# Designing a minibinder for a SnoaL-like domain protein

A phenylalanine lies on a β-strand of the target, a SnoaL-like domain-containing protein from Pseudomonadota, in a stretch of sheet that also carries a tyrosine, several aliphatic residues and a few charged ones. The starting design, a 70-residue minibinder, lays two helices across this surface. All structures and changes in binding described here are computed predictions, not experimental observations.

Target sequence: MSTKIGRVSRREILGGIGAGLAAGACAAQSATGCGGLTREEFQRYLDLFNANDPRFLEYYHDDVVLELGATTIRTPQGIRDFYAEVKAHIHEKVELAHFVADATGIAAELPTEFRVYRDWENGFFQRPLKAGEVMRTISFVLYRVEDRRFRHIRSARYRLVHDWRMES

Starting design: SVPAVRRNLRLLRQLLADPQAAERDPRTGGADRETFRALGVLFVRLIRAAKRALRREIRKEARRRGLPPQ

The two are predicted to dock like this:
């Protein structure tokens, strides 16, 4: 139940009765009809993700594939498990600098801060991390959208603003 | 309006330059290069749509001024 985006999206500007965000937003969001997310709907996803609110998982298609460079993670369950481990050590804050989209795809420029709050010896970032370390990056991420859900997410690092360094 | 659509088209072209440059960079890893190429495909599609919108706005302005359509 908590994985349904429609219930989270109902506190947004939904138009559809019981259908959730996807049905209610269709005519207002696209010159060609249903299917696209607005910048505001995408920002909502990022807000949920940043807050570690499990409703961010409702944006994923059941068959979602997430590619973080060479690393591939499949399904909403896989994504949940991956980020549960990351967020157990790191406060991740993703910002939205640029958003461009059509009905089937989103490209987003995402400046991101990774702030370690708990030591992490053998995790995703392939080096020991100590509480107080911060890294800042800018990524470009391509989202393929089916039925207003992310079906395929491909992230590429565009810029390392600064590598891991102690800031606290 | 014509100026607004022109500004949007200019912005899209500016944004496209970043993934194109990253795609050409020899230091970009293979998976990231493929992602930048795919981003470029989406940007080109959006630019084509913006060009069509610009042509429509130019024709609307010509009709408002009593000029023949282009």
């Amino acid at each position: 139940m908590s994985t349904k985006i429609g219930r989270v999206s109902r506190r947004e500007i939904l138009g559809g009765i019981g259908a959730g965000l996807a049905a209610g937003a269709c005519a207002a969001q696209s010159a060609t009809g249903c299917g696209g997310l607005t910048r505001e709907e995408f920002q909502r996803y990022l807000d949920l993700f940043n807050a570690n609110d499990p409703r961010f998982l409702e944006y994923y298609h059941d068959d979602v594939v997430l590619e973080l460079g060479a690393t591939t993670i499949r399904t909403p369950q896989g994504i949940r498990d991956f980020y549960a481990e990351v967020k157990a050590h790191i406060h991740e804050k993703v910002e939205l600098a640029h958003f461009v989209a059509d009905a089937t795809g989103i490209a987003a420029e995402l400046p991101t801060e990774f702030r370690v709050y708990r030591d992490w010896e053998n995790g995703f970032f392939q080096r020991p991390l100590k509480a107080g370390e911060v890294m800042r990056t800018i990524s470009f991420v391509l989202y393929r959208v089916e039925d207003r859900r992310f079906r395929h997410i491909r992230s590429a690092r565009y810029r390392l603003v600064h590598d891991w360094r102690m800031e606290s | 309006s014509v100026p607004a659509v022109r500004r949007n088209l200019r912005l899209l072209r500016q944004l496209l330059a970043d993934p194109q440059a990253a795609e050409r960079d020899p230091r970009t890893g293979g998976a990231d290069r493929e992602t930048f190429r795919a981003l470029g495909v989406l940007f080109v599609r959006l630019i084509r749509a913006a060009k069509r919108a610009l042509r429509r706005e130019i024709r609307k302005e010509a009709r408002r001024r009593g000029l023949p359509p282009q």

Each step makes one substitution in the running best, initially the starting design, and is compared with it.

## 1. L39F

Leu39, on the binder's second helix, rests against the target's Ala107, Phe140 and Leu142. Replacing it with phenylalanine is predicted to weaken binding greatly.

The variant cannot be placed on the target with confidence, so its contacts are unknown. Since both side chains are hydrophobic, shape is the likely problem: a rigid ring may not fit where the smaller leucine does. The binder keeps Leu39.

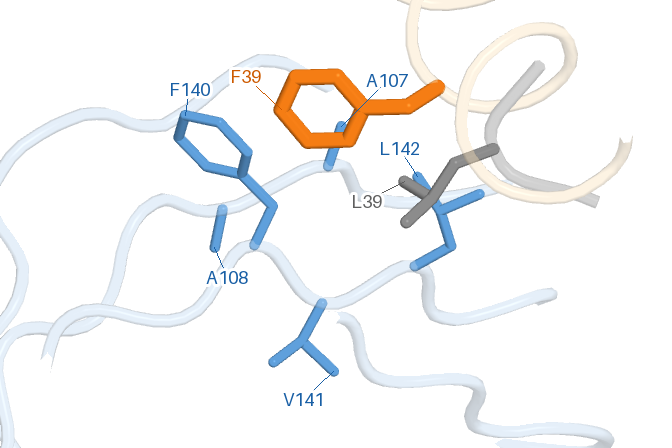
L39F near target Ala107, Phe140 and Leu142, with the old side chain in gray, the new one in orange and the target's residues in blue. Dashes in these pictures mark polar contacts in a single prediction; the text counts only contacts that most of the models share.

## 2. F36L

The binder's Phe36 contacts Phe140, Ala156 and Tyr158 of the target. With leucine in its place, the design is expected to be a much weaker binder.

No reliable pose emerges. Leucine offers less surface and no flat face, so it probably cannot stand in for a ring that spans both target aromatics. Phe36 stays.

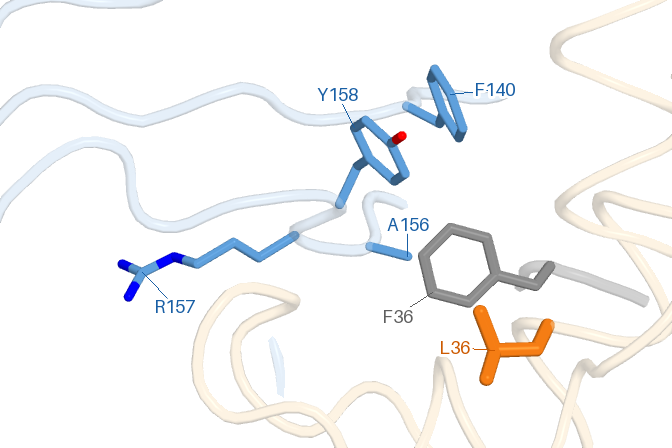
F36L with target Phe140, Ala156, Arg157 and Tyr158.

## 3. N8Y

Asn8, on the binder's first helix, has no consistent contact with the target. Changing it to tyrosine is predicted to improve binding.

Tyr8 reaches the target's Ala28, and the binder shifts its pose. The larger side chain plausibly buries nonpolar surface that asparagine leaves unused, although the shift may also contribute. The N8Y design becomes the running best.

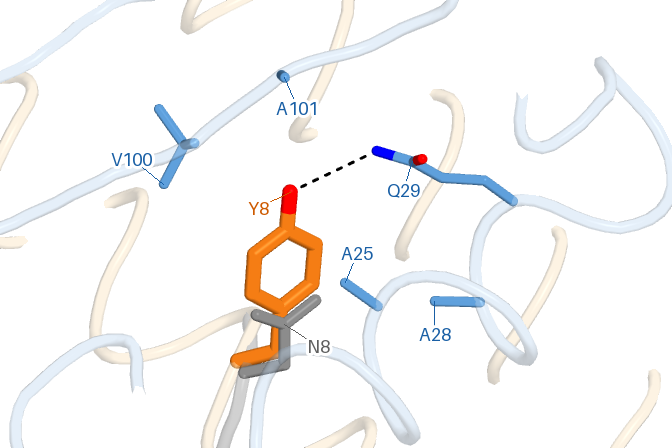
N8Y, with the old binder superimposed on the new pose, near target Ala25, Ala28, Gln29, Val100 and Ala101.

## 4. L42E

In the running best, the binder's Leu42 lies against target Ile106, Ala107 and Leu142. The predicted effect of glutamate here is strongly negative.

The modelled complex is too uncertain to yield contacts. A carboxylate would be costly to bury among these nonpolar residues, and the target's nearby Asp102 may repel it. The substitution is dropped.

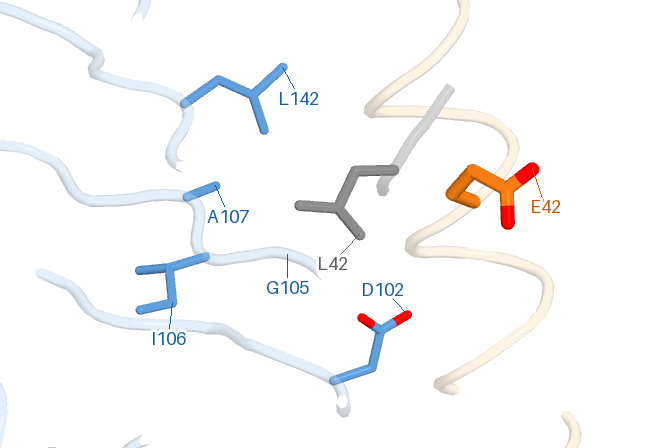
L42E, with the variant superimposed on the earlier design's pose, near target Asp102, Gly105, Ile106, Ala107 and Leu142.

## 5. L42Y

The same binder leucine, touching target Ile106, Ala107 and Leu142, now becomes tyrosine. This is predicted to strengthen binding greatly.

Tyr42 retains those contacts and extends to the target's Asp102 and Gly105, forming hydrogen bonds to the backbone of both and to the Asp102 side chain. Elsewhere, binder Ala31 gains contact with target Ala70, while binder Arg45 loses its salt bridge to Asp102.

Tyrosine seems to suit both parts of this site. Its ring covers the nonpolar residues and its uncharged hydroxyl can donate a hydrogen bond at the polar edge, neither of which a charged glutamate does well. L42Y joins N8Y in the running best.

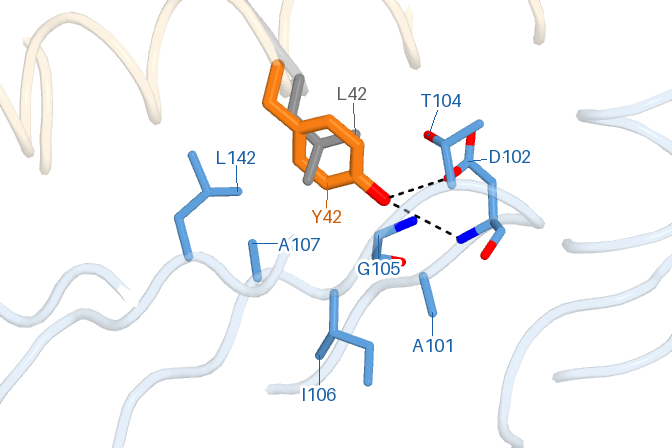
L42Y with target Asp102, Thr104, Gly105, Ile106, Ala107 and Leu142.

## 6. A31L

The binder's Ala31, on the second helix, sits against the target loop at Gly69 and Ala70. Leucine at this position is predicted to impair binding severely.

The variant finds no dependable placement. A methyl group lets the helix approach the loop closely, and leucine may simply reach too far. Ala31 is retained.

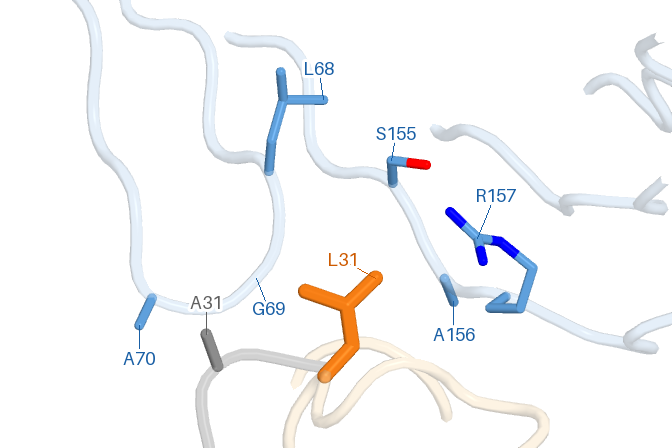
A31L with target Leu68, Gly69, Ala70, Ser155, Ala156 and Arg157.

## 7. E34W

Glu34 of the binder only grazes the target's Arg154. Substituting tryptophan leaves predicted binding about the same.

Trp34 is just as marginally in touch with the arginine. Glutamate could in principle form a salt bridge with it, and tryptophan could stack against it, but the position appears too peripheral for either. The running best is unchanged.

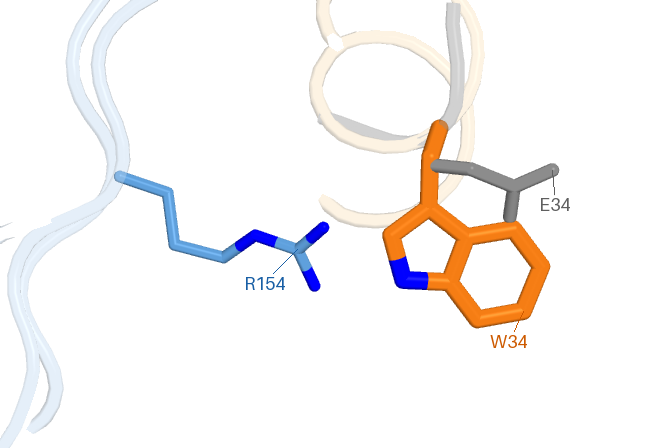
E34W with target Arg154.

## 8. R56Y

Farther along the binder's second helix, Arg56 touches the target's Ala31. The predicted effect of tyrosine here is neutral.

Tyr56 makes no lasting contact with the target, which suggests that the arginine's contact contributes little. The substitution is not carried forward.

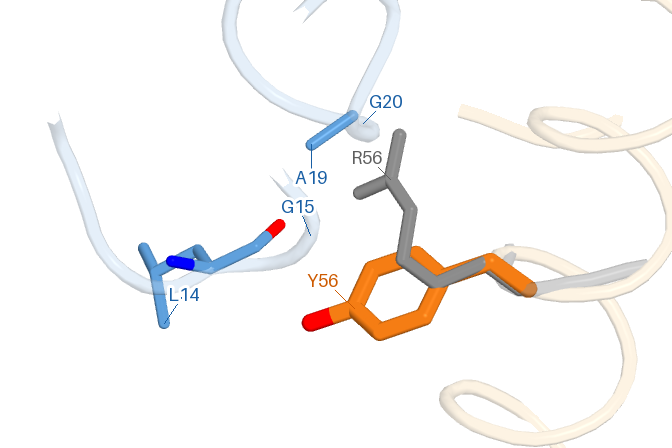
R56Y, with the old binder superimposed on the new pose, near target Leu14, Gly15, Ala19 and Gly20.

## 9. L46Q

The binder's Leu46 lies over target Val100 and Asp102. With glutamine instead, the design is expected to bind about as well as the running best.

Gln46 keeps both contacts and adds a hydrogen bond to Asp102, while binder Ala49 comes against target Thr32. The new bond may only offset the loss of hydrophobic surface and the cost of taking an amide out of water. Leu46 remains.

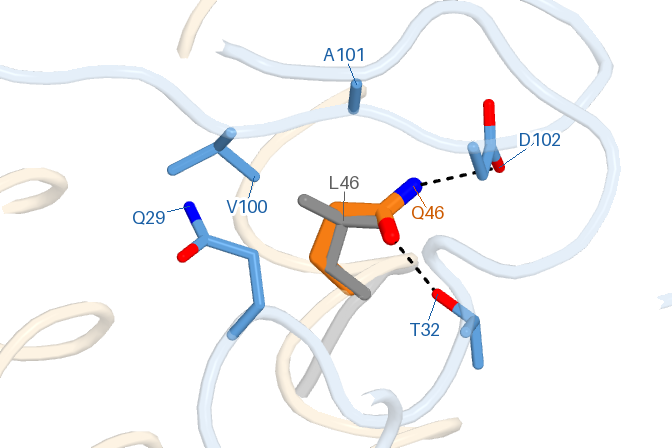
L46Q with target Gln29, Thr32, Val100, Ala101 and Asp102.

## 10. A31P

Binder Ala31, next to target Gly69 and Ala70, is changed to proline. The resulting design is expected to be a far weaker binder.

Pro31 touches only Gly69, and the pose shifts. The binder's first helix loses contacts too: Pro19 leaves target Phe140, and Ala22 leaves Tyr158. Binder Asp18 moves away from the like-charged target Glu109, but any relief is apparently outweighed.

Proline restricts the backbone and lacks an amide hydrogen, so it may distort this part of the binder and change how both helices sit. The running best keeps its alanine.

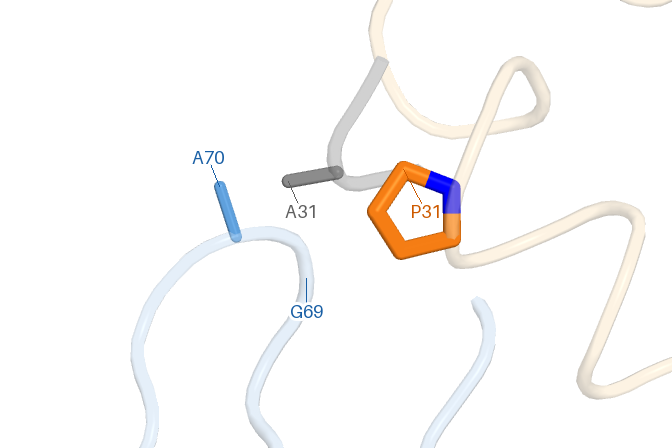
A31P, with the old binder superimposed on the new pose, near target Gly69 and Ala70.

## 11. P19V

Pro19, on the binder's first helix, contacts the target's Phe140. The predicted effect of replacing it with valine is positive.

Val19 still meets Phe140, and the gains appear earlier in the helix. Binder Leu11 now touches target His98, and binder Leu15 reaches Val100 and Phe140, although binder Asp18 loses its hydrogen bond to target Tyr158. Removing the proline's constraint may let the helix settle closer to the sheet while keeping a nonpolar group on Phe140. The running best now carries N8Y, L42Y and P19V.

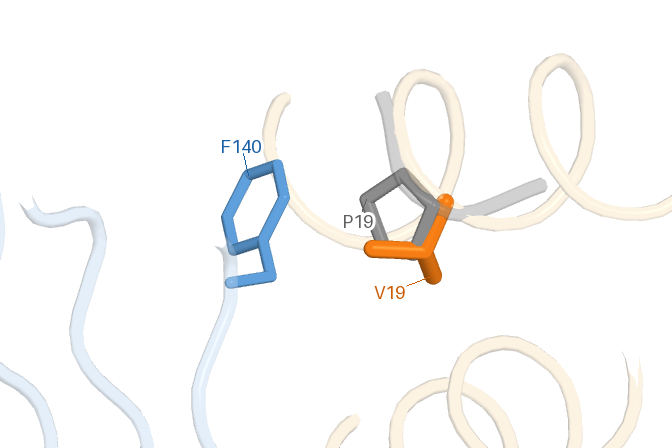
P19V with target Phe140.

## 12. E34K

Binder Glu34, at the fringe of target Arg154, has its charge reversed by lysine. Binding is predicted to be essentially unaffected.

Lys34 also just brushes the arginine. With acidic, basic and aromatic residues faring alike, this position probably adds little to the interface. Glu34 stays.

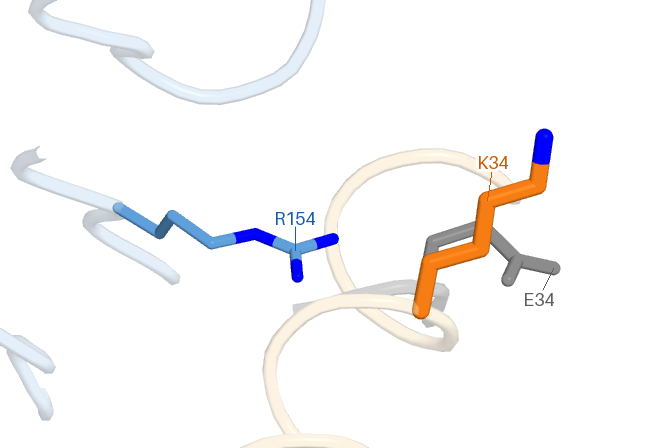
E34K with target Arg154.

## 13. A31V

Valine now replaces the binder's Ala31 beside target Gly69 and Ala70. The predicted effect is negligible.

Val31 contacts Gly69 but not Ala70. Taken with the leucine and proline variants, this suggests room for a compact branched side chain, but not for a longer one or for a constrained backbone. The running best keeps Ala31.

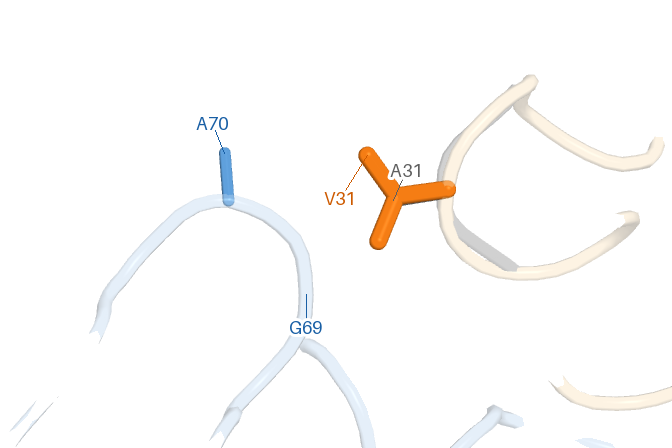
A31V, with the old binder superimposed on the new pose, near target Gly69 and Ala70.

## 14. D18N

The binder's Asp18 touches target Phe140 and Tyr158 and lies close to Glu109, another negative charge. Changing it to asparagine is predicted to make little difference to binding.

Asn18 removes the like-charge pairing and keeps the contact with Tyr158, but not the one with Phe140. The repulsion may be mild to begin with, or the lost contact may cancel the benefit. Asp18 is kept.

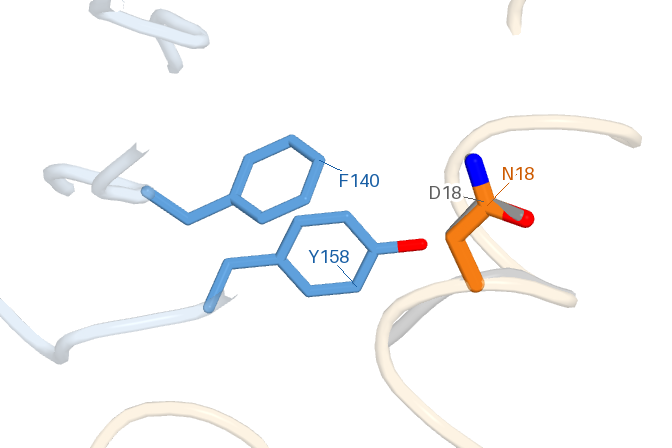
D18N with target Phe140 and Tyr158.

## 15. F43L

Phe43 of the binder covers target Val100 and Ala107. The leucine variant is expected to be a comparable binder.

Leu43 hardly reaches either residue, but binder Leu39 gains contact with Ala107, which may compensate. Unlike the ring at position 36, this one has no aromatic target partner and appears replaceable. The running best still has Phe43.

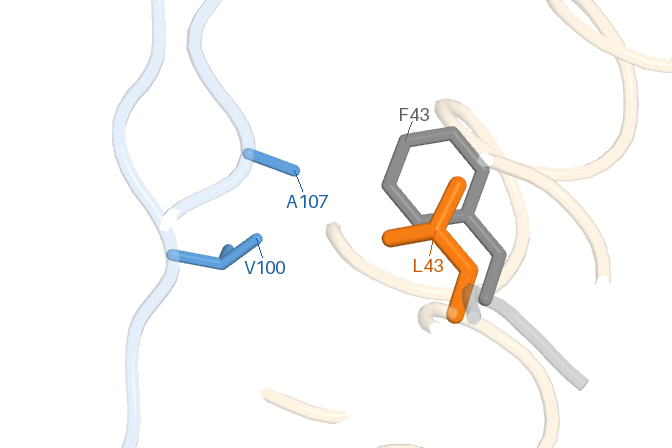
F43L with target Val100 and Ala107.

## 16. A53G

Ala53, on the binder's second helix, has no regular partner on the target. Trimming it to glycine is predicted to leave binding much as it is.

Gly53 makes only a glancing contact with the target's Ala31. Glycine tends to destabilize helices, but no cost is evident at this outlying position. The substitution is not adopted.

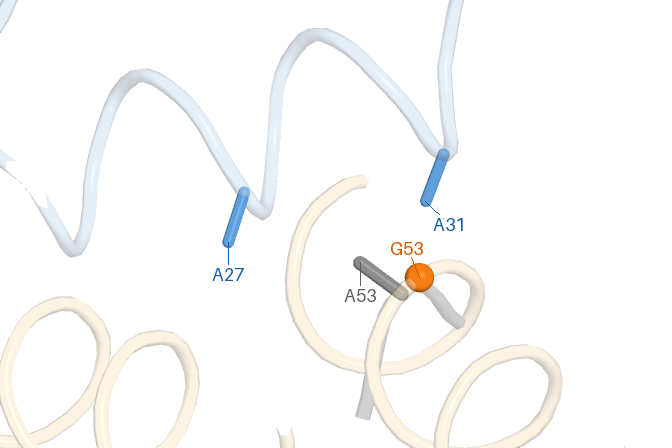
A53G with target Ala27 and Ala31.

## 17. F36K

Binder Phe36, set against target Phe140, Ala156 and Tyr158, becomes lysine. This is predicted to weaken binding.

Lys36 keeps the Ala156 contact and forms a hydrogen bond to the backbone of target Arg157, but touches neither aromatic residue. Binder Thr35 gains contact with target Ser155, while binder Ala31 comes away from Gly69 and Ala70.

As with leucine, the likely cause is the loss of the ring that meets Phe140 and Tyr158. The two substitutions are made in different designs, so their penalties do not directly rank lysine against leucine. Phe36 is retained.

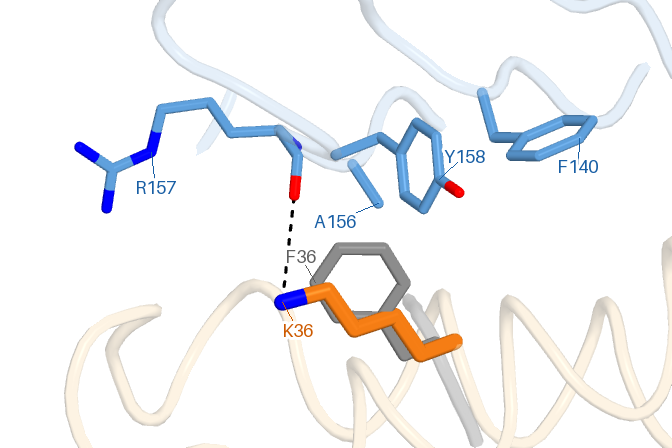
F36K with target Phe140, Ala156, Arg157 and Tyr158.

## The final design

The best design overall combines N8Y, P19V and L42Y. It is expected to be a much stronger binder than the starting design, and its interface is predicted with confidence. In this complex, binder Tyr8 lies against target Val100, and it is binder Val5 that touches Ala28.

Final design: SVPAVRRYLRLLRQLLADVQAAERDPRTGGADRETFRALGVYFVRLIRAAKRALRREIRKEARRRGLPPQ

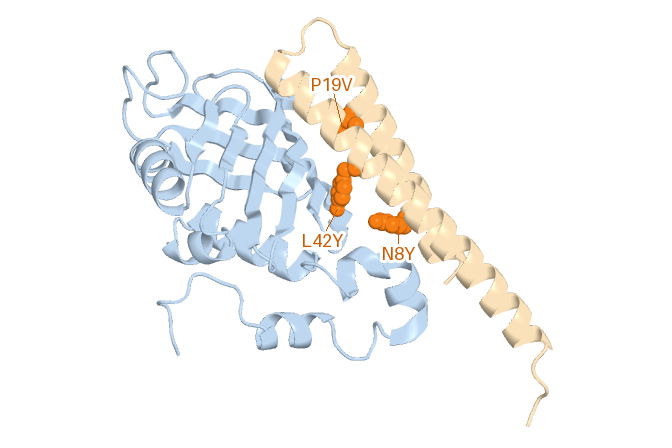
The whole final complex, with the target in pale blue, the binder in pale orange and the side chains that differ from the start as orange spheres.

## What the target wants from a binder

The predictions favor an interface carried by binder positions 36, 39 and 42. Phenylalanine at 36 spans target Phe140 and Tyr158, and leucine at 39 fits against Phe140 and Leu142. Tyrosine at 42 gives the largest predicted gain, combining nonpolar contact with hydrogen bonds to target Asp102 and Gly105.

On the first helix, they favor tyrosine over asparagine at 8 and valine over proline at 19, with Leu11, Leu12 and Leu15 lying along the target's His98 and Val100. Position 31 does best with a compact residue, alanine or valine, against the target's Gly69 loop. Binder positions 18, 34, 43, 46, 53 and 56 tolerate the substitutions tried, and neither an added hydrogen bond at 46 nor a neutralized charge at 18 brings a predicted gain.

The predictions argue against leucine or lysine at 36, phenylalanine at 39, a negative charge at 42, and leucine or proline at 31.